Scientist: The target is a DUF2442 domain-containing protein from Pseudomonadota: MHKHNIRQAKYHDGYKIFLGFDDGLKGIVDLKNFIFNNSFSAFKRLQDKNQFKNFILENHTLAWGNDLDLAPEFLYDLLKKTIKN

The starting binder is an antibody Fv: VH: EVQLVESGGGLIQPGGSLRLSCAASGLTVSLKLMSWVRQAPGKGLEWVSVIYRDGDTDYADSVKGRFTISRDNSKNTLYLQMNSLRAEDTAVYYCARGLFSFDSWGQGTLVTVSS VL: DIQMTQSPSSLSASVGDRVTITCQASQDIDPLLNWYQQKPGKAPKLLIYDASNLHTGVPSRFSGSGSGTDFTFTISSLQPEDIATYYCQQGLKHPITFGQGTRLEIK

Predicted starting complex, target first:
Amino acid sequence: MHKHNIRQAKYHDGYKIFLGFDDGLKGIVDLKNFIFNNSFSAFKRLQDKNQFKNFILENHTLAWGNDLDLAPEFLYDLLKKTIKN
Amino acid sequence: EVQLVESGGGLIQPGGSLRLSCAASGLTVSLKLMSWVRQAPGKGLEWVSVIYRDGDTDYADSVKGRFTISRDNSKNTLYLQMNSLRAEDTAVYYCARGLFSFDSWGQGTLVTVSS
Amino acid sequence: DIQMTQSPSSLSASVGDRVTITCQASQDIDPLLNWYQQKPGKAPKLLIYDASNLHTGVPSRFSGSGSGTDFTFTISSLQPEDIATYYCQQGLKHPITFGQGTRLEIK
Repeated sequence: MHKHNIRQAKYHDGYKIFLGFDDGLKGIVDLKNFIFNNSFSAFKRLQDKNQFKNFILENHTLAWGNDLDLAPEFLYDLLKKTIKN
Repeated sequence: EVQLVESGGGLIQPGGSLRLSCAASGLTVSLKLMSWVRQAPGKGLEWVSVIYRDGDTDYADSVKGRFTISRDNSKNTLYLQMNSLRAEDTAVYYCARGLFSFDSWGQGTLVTVSS
Repeated sequence: DIQMTQSPSSLSASVGDRVTITCQASQDIDPLLNWYQQKPGKAPKLLIYDASNLHTGVPSRFSGSGSGTDFTFTISSLQPEDIATYYCQQGLKHPITFGQGTRLEIK
């Protein structure tokens, strides 16, 4: 299984982020459902848009500091599903 | 410098089959999204198929079930197997890097499907 | 499917003219709109990606703008080598679709 690296991330609006991967996959991922319908208590602070907007690229993925990040494989698969819908 | 060189086009009767090849240099086909895009004579551009880095594929509805995109990583080559060819498949077929934008293109190979 | 409509279908202009081509999408695709140049007998060449970014090696007289469903491609001062057909293309959703093309000629 190949490791996916995010090369570009830009806030779009709402809970949407533009993502670009090193293989050329790119587009807009909507994280609202993940953040609001979650069993992941560590991600609840991202319901505040000011917290959500304040991401960085760390270790080639989306991160919000202090060990809060998303697996690049999760984001890749989510984006592939988005472009098919 | 990226170079993409298509081959395998030609004249074929309806119902026939052809396999197109795209030899790549300056990029590794297994690490990139790779597409086929076609252009009927005097017409616009139509995306045909993509292969993703993980080997997943997608197709235009007009070719789904008849065409198969694949790659041979050891030869750094992309393929398009075209079966059950129809007159409306007549086009120049381009190999291209990408899907969301196509930033490298081959010069194309002509496929003519005619009785 | 996302329909891409270019205007005009063809145009003639003089060297040095400002040329504008528009592209309208049937739904919001911002910013995933690209522009290509295709000369007769040649493969398309990417000029502008993601609405407004110049691809490597493309002269600065080419530019793109727009958002939502409405996008514009501009040549600030037409040169003889710019004779071509220009295509827009959306990169948001399957199936990936192109505009019908705009043929640009020199008067």

Where do they meet?

Colleague: The heavy chain, HC, reaches the target's loop residues Asp22 and Asp23, strand residues Leu25 and Lys26, and helix residues Lys80, Ile83 and Lys84. The light chain, LC, meets target Phe18, Lys26, Ile83 and Lys84. Antibody numbering runs sequentially along each chain. Every structure and change in binding here is predicted, not measured.

Scientist: Does HC Lys32 to Tyr make the binder less effective?

Colleague: No, it is predicted to be more effective, and becomes the incumbent. In CDR-H1, the lysine hydrogen-bonds to the backbone of target Asp22 and rests against Asp23. Tyrosine keeps only the packing, while LC Leu32 gains contact with target Lys26. A ring may cover this loop better than a flexible, charged chain.

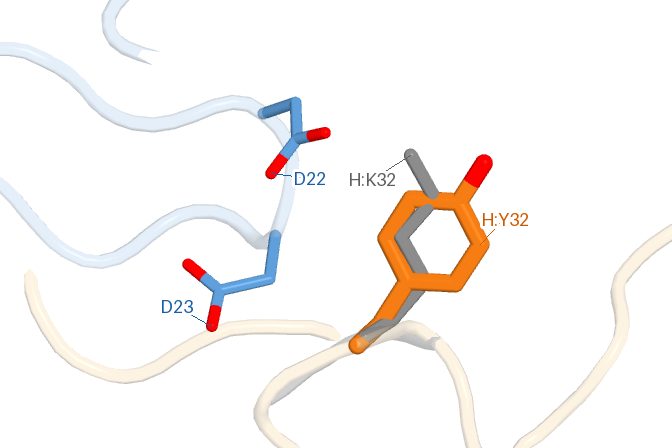
HC Lys32 to Tyr beside target Asp22 and Asp23, with the old side chain gray, the new one orange and target residues blue. These views use one predicted model apiece and draw its polar contacts as dashes; the text goes by what most predictions agree on, which may be fewer bonds.

Scientist: Is the LC Pro31 to Leu design a stronger binder than the incumbent?

Colleague: No, it is predicted to be weaker. This CDR-L1 proline grazes target His12, Phe18 and Ile28, whereas leucine finds no lasting contact. Neighboring LC Asp30 gains contacts with target His12 and Ile28, but LC Leu32 leaves target Lys26. Perhaps the loop loses proline's rigidity without the new side chain contributing anything.

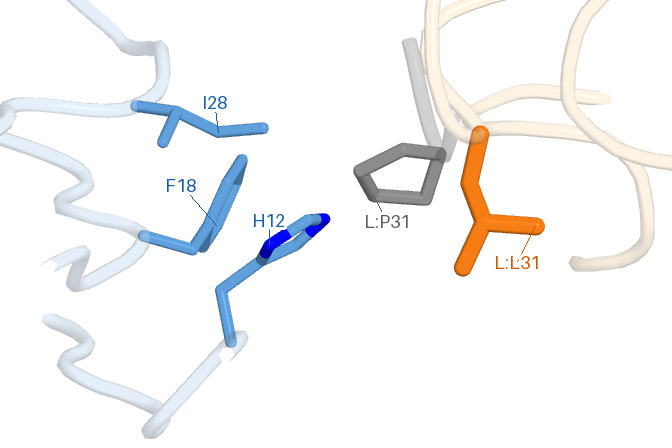
LC Pro31 to Leu near target His12, Phe18 and Ile28.

Scientist: Is LC His94 to Tyr predicted to be an improvement?

Colleague: No, roughly equal, so histidine stays. Both residues, in CDR-L3, pack against target Ile83 and Lys84 and form a backbone-to-backbone hydrogen bond with Ile83. That bond needs no particular side chain, which may explain the tolerance.

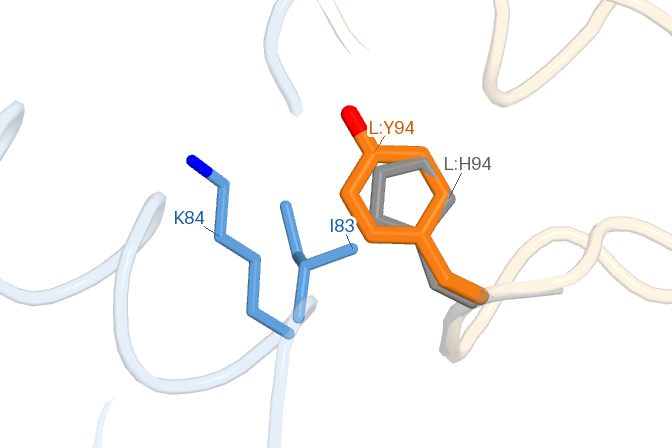
LC His94 to Tyr beside target Ile83 and Lys84.

Scientist: Suppose we combine HC Arg53 to Ser, HC Leu99 to Ala, LC Pro31 to Leu and LC His55 to Glu. What happens to binding?

Colleague: Predicted binding decreases. In CDR-H2, Ser53 trades arginine's salt bridge with target Asp22 for hydrogen bonds to His2 and Asp23. HC Ala99 and LC Leu31 lose their predecessors' faint contacts, and LC position 55 has no stable contact either way. HC Asp58 also loses its salt bridge with target Lys84. The LC Leu31 substitution is unfavorable alone, but the blame here can't be divided.

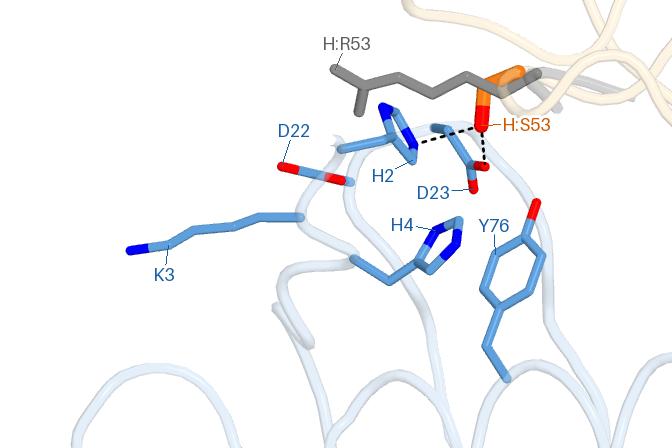
HC Arg53 to Ser near target His2, Asp22 and Asp23.

Scientist: Does HC Leu31 to Lys make the binder less effective?

Colleague: No, it is predicted to be equally effective, and leucine is kept. Either side chain only brushes target Asp23, so this CDR-H1 position seems too peripheral for a positive charge to help.

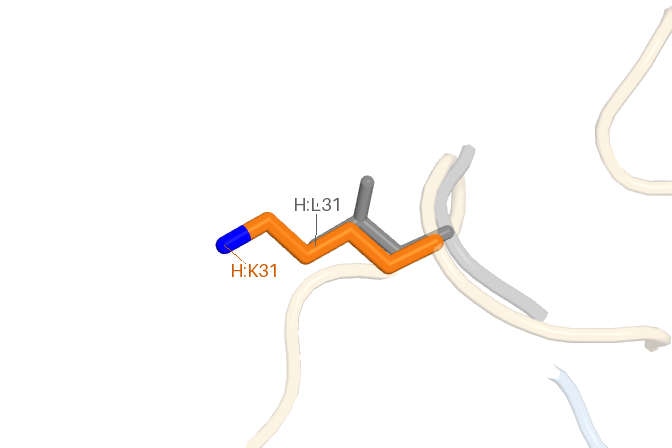
HC Leu31 to Lys, with no target residue close enough to be drawn.

Scientist: Is a design with HC Arg53 to Tyr, HC Asp56 to Trp, HC Phe100 to Tyr and LC Asp50 to Glu stronger than the incumbent?

Colleague: No, it is predicted to be far weaker, and its placement on the target is uncertain. In the incumbent, HC Arg53 pairs with target Asp22, HC Asp56 with Lys80 and Lys84, and LC Asp50 with Lys26. HC Phe100 lies against target Leu25, Lys26 and Ile83. Replacing two charged anchors with bulky rings is a plausible cause, though no substitution is isolated.

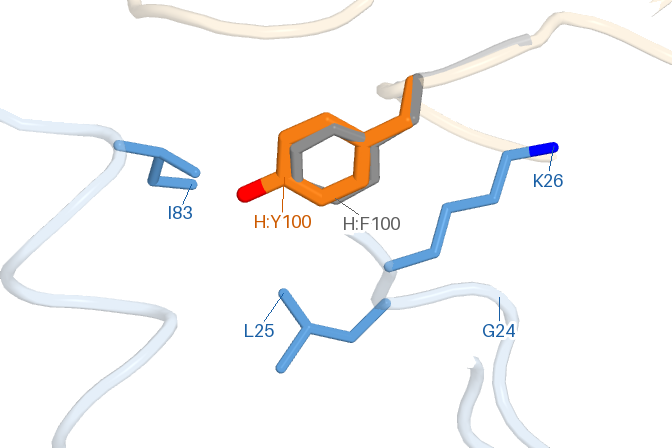
HC Phe100 to Tyr, laid onto the incumbent's pose, near target Leu25, Lys26 and Ile83.

Scientist: Is LC Asp30 to His predicted to improve on the incumbent?

Colleague: No, it is a step backward. In the incumbent, this CDR-L1 residue has a backbone hydrogen bond with target His12. Histidine instead packs against target His12 and Ile28, and LC Leu32 loses touch with target Lys26. The new packing may be too modest to repay those losses.

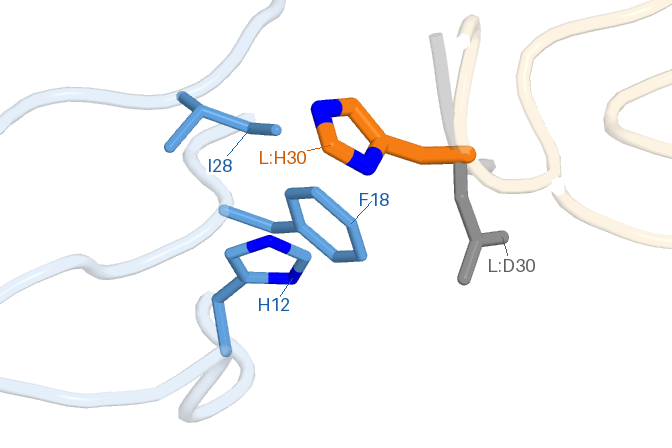
LC Asp30 to His near target His12, Phe18 and Ile28.

Scientist: What happens to binding with LC Asp30 to Tyr, Pro31 to Phe, Tyr49 to His and Leu92 to Tyr together?

Colleague: Predicted binding increases, and all four carry forward in the new incumbent. LC Tyr30 gives up the backbone bond but packs against target His12 and Ile28 and hydrogen-bonds to Lys16. LC Phe31 settles on target Phe18, which proline only grazes, and LC Leu32 shifts from target Lys26 to Ile28. Framework His49 and CDR-L3 Tyr92 remain marginal, near target Lys26 and Ile83 respectively. Aromatic cover over this largely nonpolar strand surface is a likely explanation, but no single substitution can take the credit.

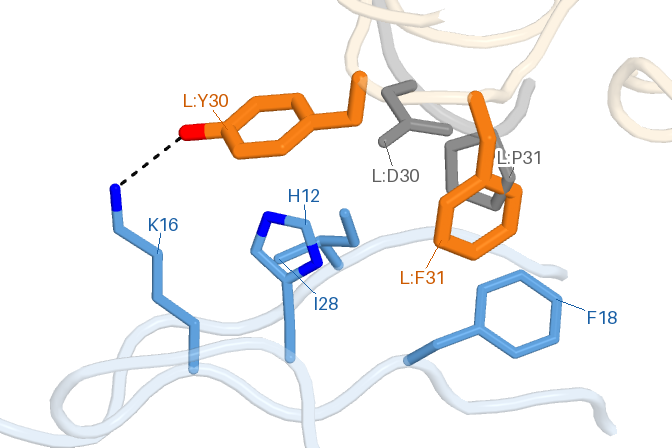
LC Asp30 to Tyr and Pro31 to Phe beside target His12, Lys16, Phe18 and Ile28.

Scientist: Does LC Asp50 to Pro make the binder less effective?

Colleague: Yes, much less effective in the prediction. The CDR-L2 aspartate forms a salt bridge with target Lys26, while proline makes no lasting contact. LC Phe31 spreads onto target His12 and Ile28, but that apparently can't offset losing the lysine's charged partner.

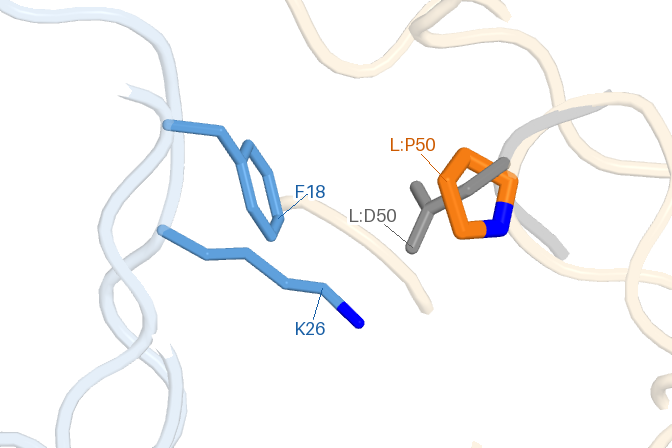
LC Asp50 to Pro near target Phe18 and Lys26.

Scientist: On this incumbent, is the LC His94 to Tyr design a stronger binder?

Colleague: No, the prediction is again equivalent, and histidine stays. Tyrosine preserves the backbone bond and packing with target Ile83. It adds contact with target Lys84, to no evident benefit.

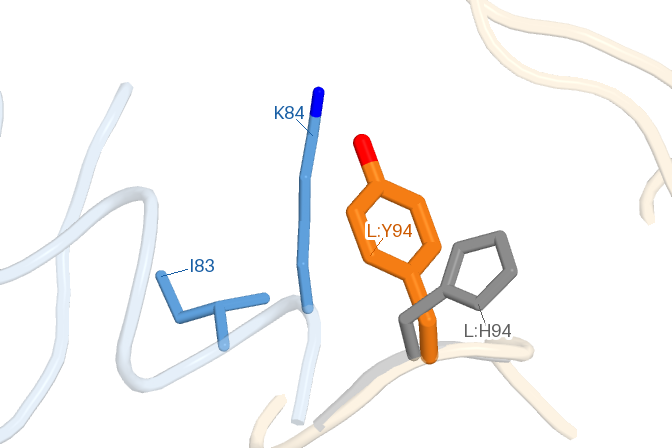
LC His94 to Tyr next to target Ile83 and Lys84.

Scientist: Is LC Asp50 to Tyr predicted to be an improvement?

Colleague: No, a large step backward. The ring packs against target Phe18 and Lys26, but the salt bridge disappears, as does the hydrogen bond from HC Ser101 to that lysine. Two very different uncharged replacements fare badly, suggesting that the negative charge is what matters.

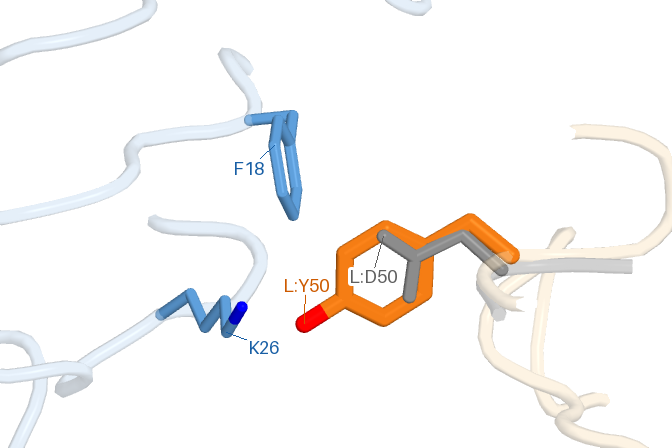
LC Asp50 to Tyr beside target Phe18 and Lys26.

Scientist: Suppose we introduce HC Arg53 to Ser alone. What happens to binding?

Colleague: Predicted binding stays put, so arginine remains. Serine loses the salt bridge with target Asp22, but keeps the packing on Asp23 and adds a hydrogen bond to it. This salt bridge seems replaceable, which hints that the earlier design containing serine suffers from its other substitutions.

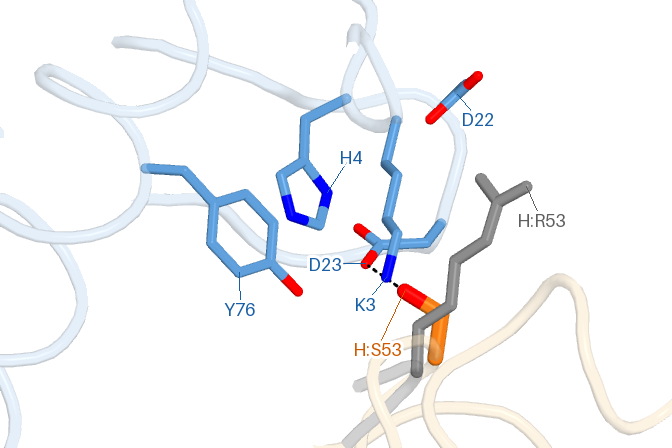
HC Arg53 to Ser near target Asp22, Asp23 and Tyr76.

Scientist: Does HC Tyr32 to Phe make the binder less effective?

Colleague: No, it is predicted to be equally effective, and tyrosine stays. Both rings rest on target Asp23, so the hydroxyl appears dispensable.

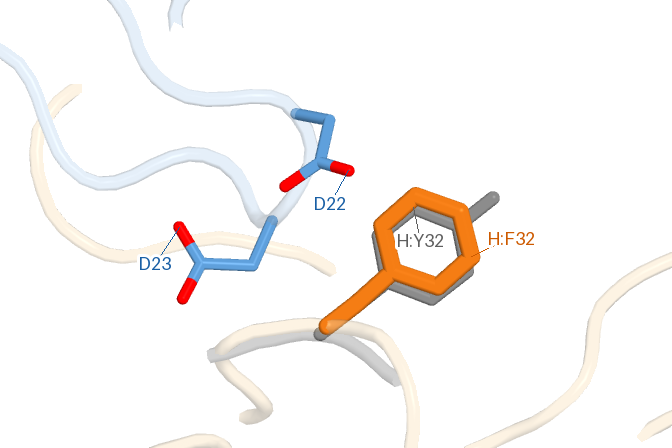
HC Tyr32 to Phe beside target Asp22 and Asp23.

Scientist: Is the LC Tyr30 to Phe design stronger than the incumbent?

Colleague: No, it is predicted to be equivalent, and is not adopted. Phenylalanine keeps the packing on target His12 and Ile28 without the hydrogen bond to Lys16, so that bond probably adds little. Histidine makes the same packing contacts yet fares worse than aspartate. It may be too small or polar, although its neighbors differ too.

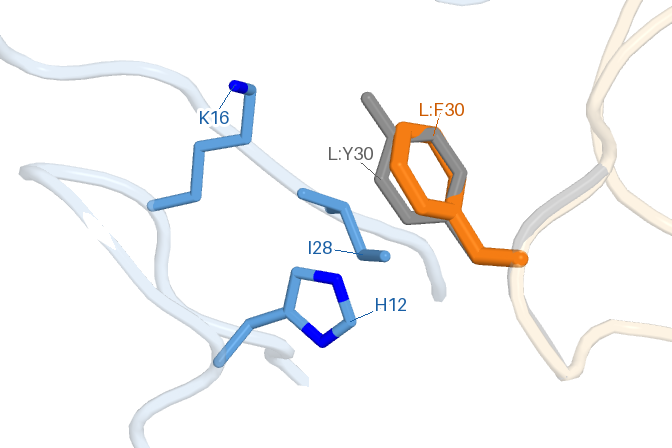
LC Tyr30 to Phe beside target His12, Lys16 and Ile28.

Scientist: Is HC Leu33 to Gln predicted to improve on the incumbent?

Colleague: No, it is a major step backward. This CDR-H1 leucine packs against target Asp23 and Leu25, with a backbone-to-backbone hydrogen bond to Asp23. Glutamine keeps the packing and hydrogen-bonds to target Asp23, Tyr76 and the Leu25 backbone, but the original backbone pairing is gone. Burying a polar amide against a leucine probably costs more than the new bonds return.

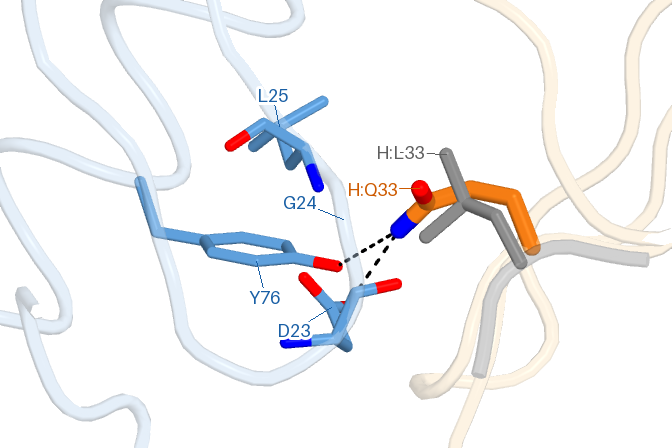
HC Leu33 to Gln among target Asp23, Gly24, Leu25 and Tyr76.

Scientist: What happens to binding if we combine HC Tyr32 to His, HC Asp56 to Lys, HC Thr57 to Tyr and LC Phe31 to Ile?

Colleague: Predicted binding falls sharply, and no reliable arrangement of the complex emerges. In the incumbent, HC Tyr32 rests on target Asp23, LC Phe31 rests on target Phe18, and HC Thr57 has no stable contact. HC Asp56 bridges target Lys80 and Lys84, so a lysine there would likely be repelled. That is a suspicion, since four positions change together.

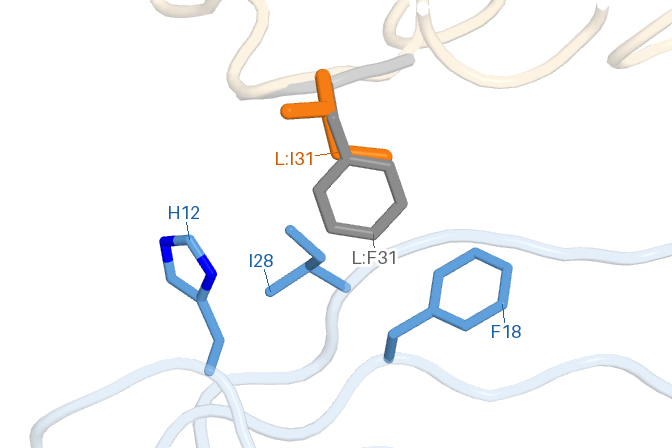
LC Phe31 to Ile, laid onto the incumbent's pose, near target His12, Phe18 and Ile28.

Scientist: Does HC Tyr52 to His make the binder less effective?

Colleague: Yes, it is predicted to be less effective. The CDR-H2 tyrosine packs against target Lys80, whereas histidine only skims Leu25, Tyr76 and Lys80. The smaller, more polar ring probably fills this space less well.

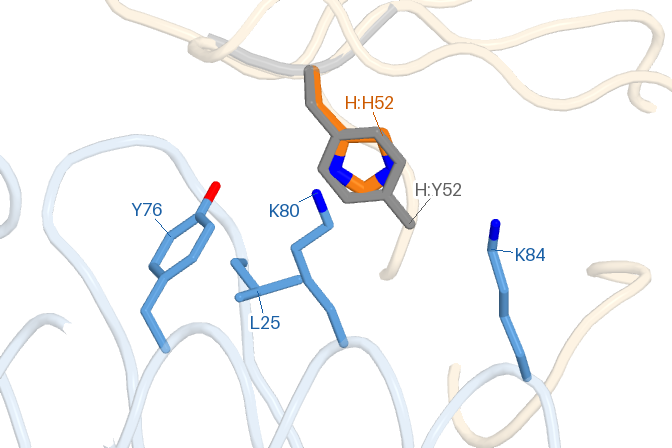
HC Tyr52 to His near target Leu25, Tyr76, Lys80 and Lys84.

Scientist: Is the HC Phe100 to Leu design a stronger binder than the incumbent?

Colleague: Yes, it is predicted to be stronger, and takes over as the incumbent. In CDR-H3, leucine meets the same target residues as phenylalanine: Leu25, Lys26 and Ile83. LC Phe31 also gains packing on target His12 and Ile28. The contacts don't settle the cause, but a smaller hydrophobic side chain may let the surfaces fit more closely.

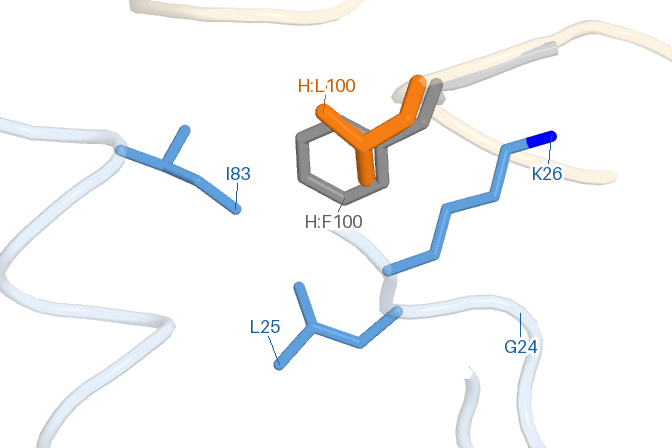
HC Phe100 to Leu beside target Gly24, Leu25, Lys26 and Ile83.

Scientist: Which design is best overall?

Colleague: That one, with a confidently modelled interface and far better predicted binding than the start. It carries HC Lys32 to Tyr and Phe100 to Leu, plus LC Asp30 to Tyr, Pro31 to Phe, Tyr49 to His and Leu92 to Tyr.

Its sequences are: VH: EVQLVESGGGLIQPGGSLRLSCAASGLTVSLYLMSWVRQAPGKGLEWVSVIYRDGDTDYADSVKGRFTISRDNSKNTLYLQMNSLRAEDTAVYYCARGLLSFDSWGQGTLVTVSS VL: DIQMTQSPSSLSASVGDRVTITCQASQDIYFLLNWYQQKPGKAPKLLIHDASNLHTGVPSRFSGSGSGTDFTFTISSLQPEDIATYYCQQGYKHPITFGQGTRLEIK

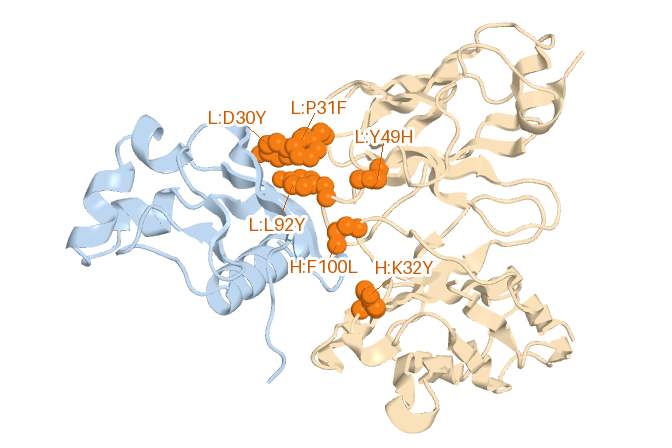
The final complex, with the target pale blue, the binder pale orange and side chains that differ from the start as orange spheres.

Scientist: So what does this target want from a binder?

Colleague: The predictions favor acidic partners for its lysines. The clearest case is LC Asp50 opposite target Lys26. HC Asp54, Asp56 and Asp58 pair with target Lys80 and Lys84, though none is tested alone.

They also favor nonpolar packing: leucines at HC 33 and 100 around target Leu25, tyrosine at HC 52 against target Lys80, and tyrosine or phenylalanine at HC 32 over target Asp23. Aromatic rings at LC 30 and 31 suit target His12, Phe18 and Ile28, with support only from a combined change. HC 31, HC 53 and LC 94 tolerate the alternatives tried singly, with LC 94 keeping its backbone bond to target Ile83.

The predictions argue against removing the charge at LC 50, putting glutamine at HC 33 or histidine at HC 52, and introducing LC His30 or Leu31 alone. Designs that replace HC Asp56 also fare poorly, always alongside other substitutions. Extra hydrogen bonds appear to be a poor trade for a well-seated hydrophobic side chain.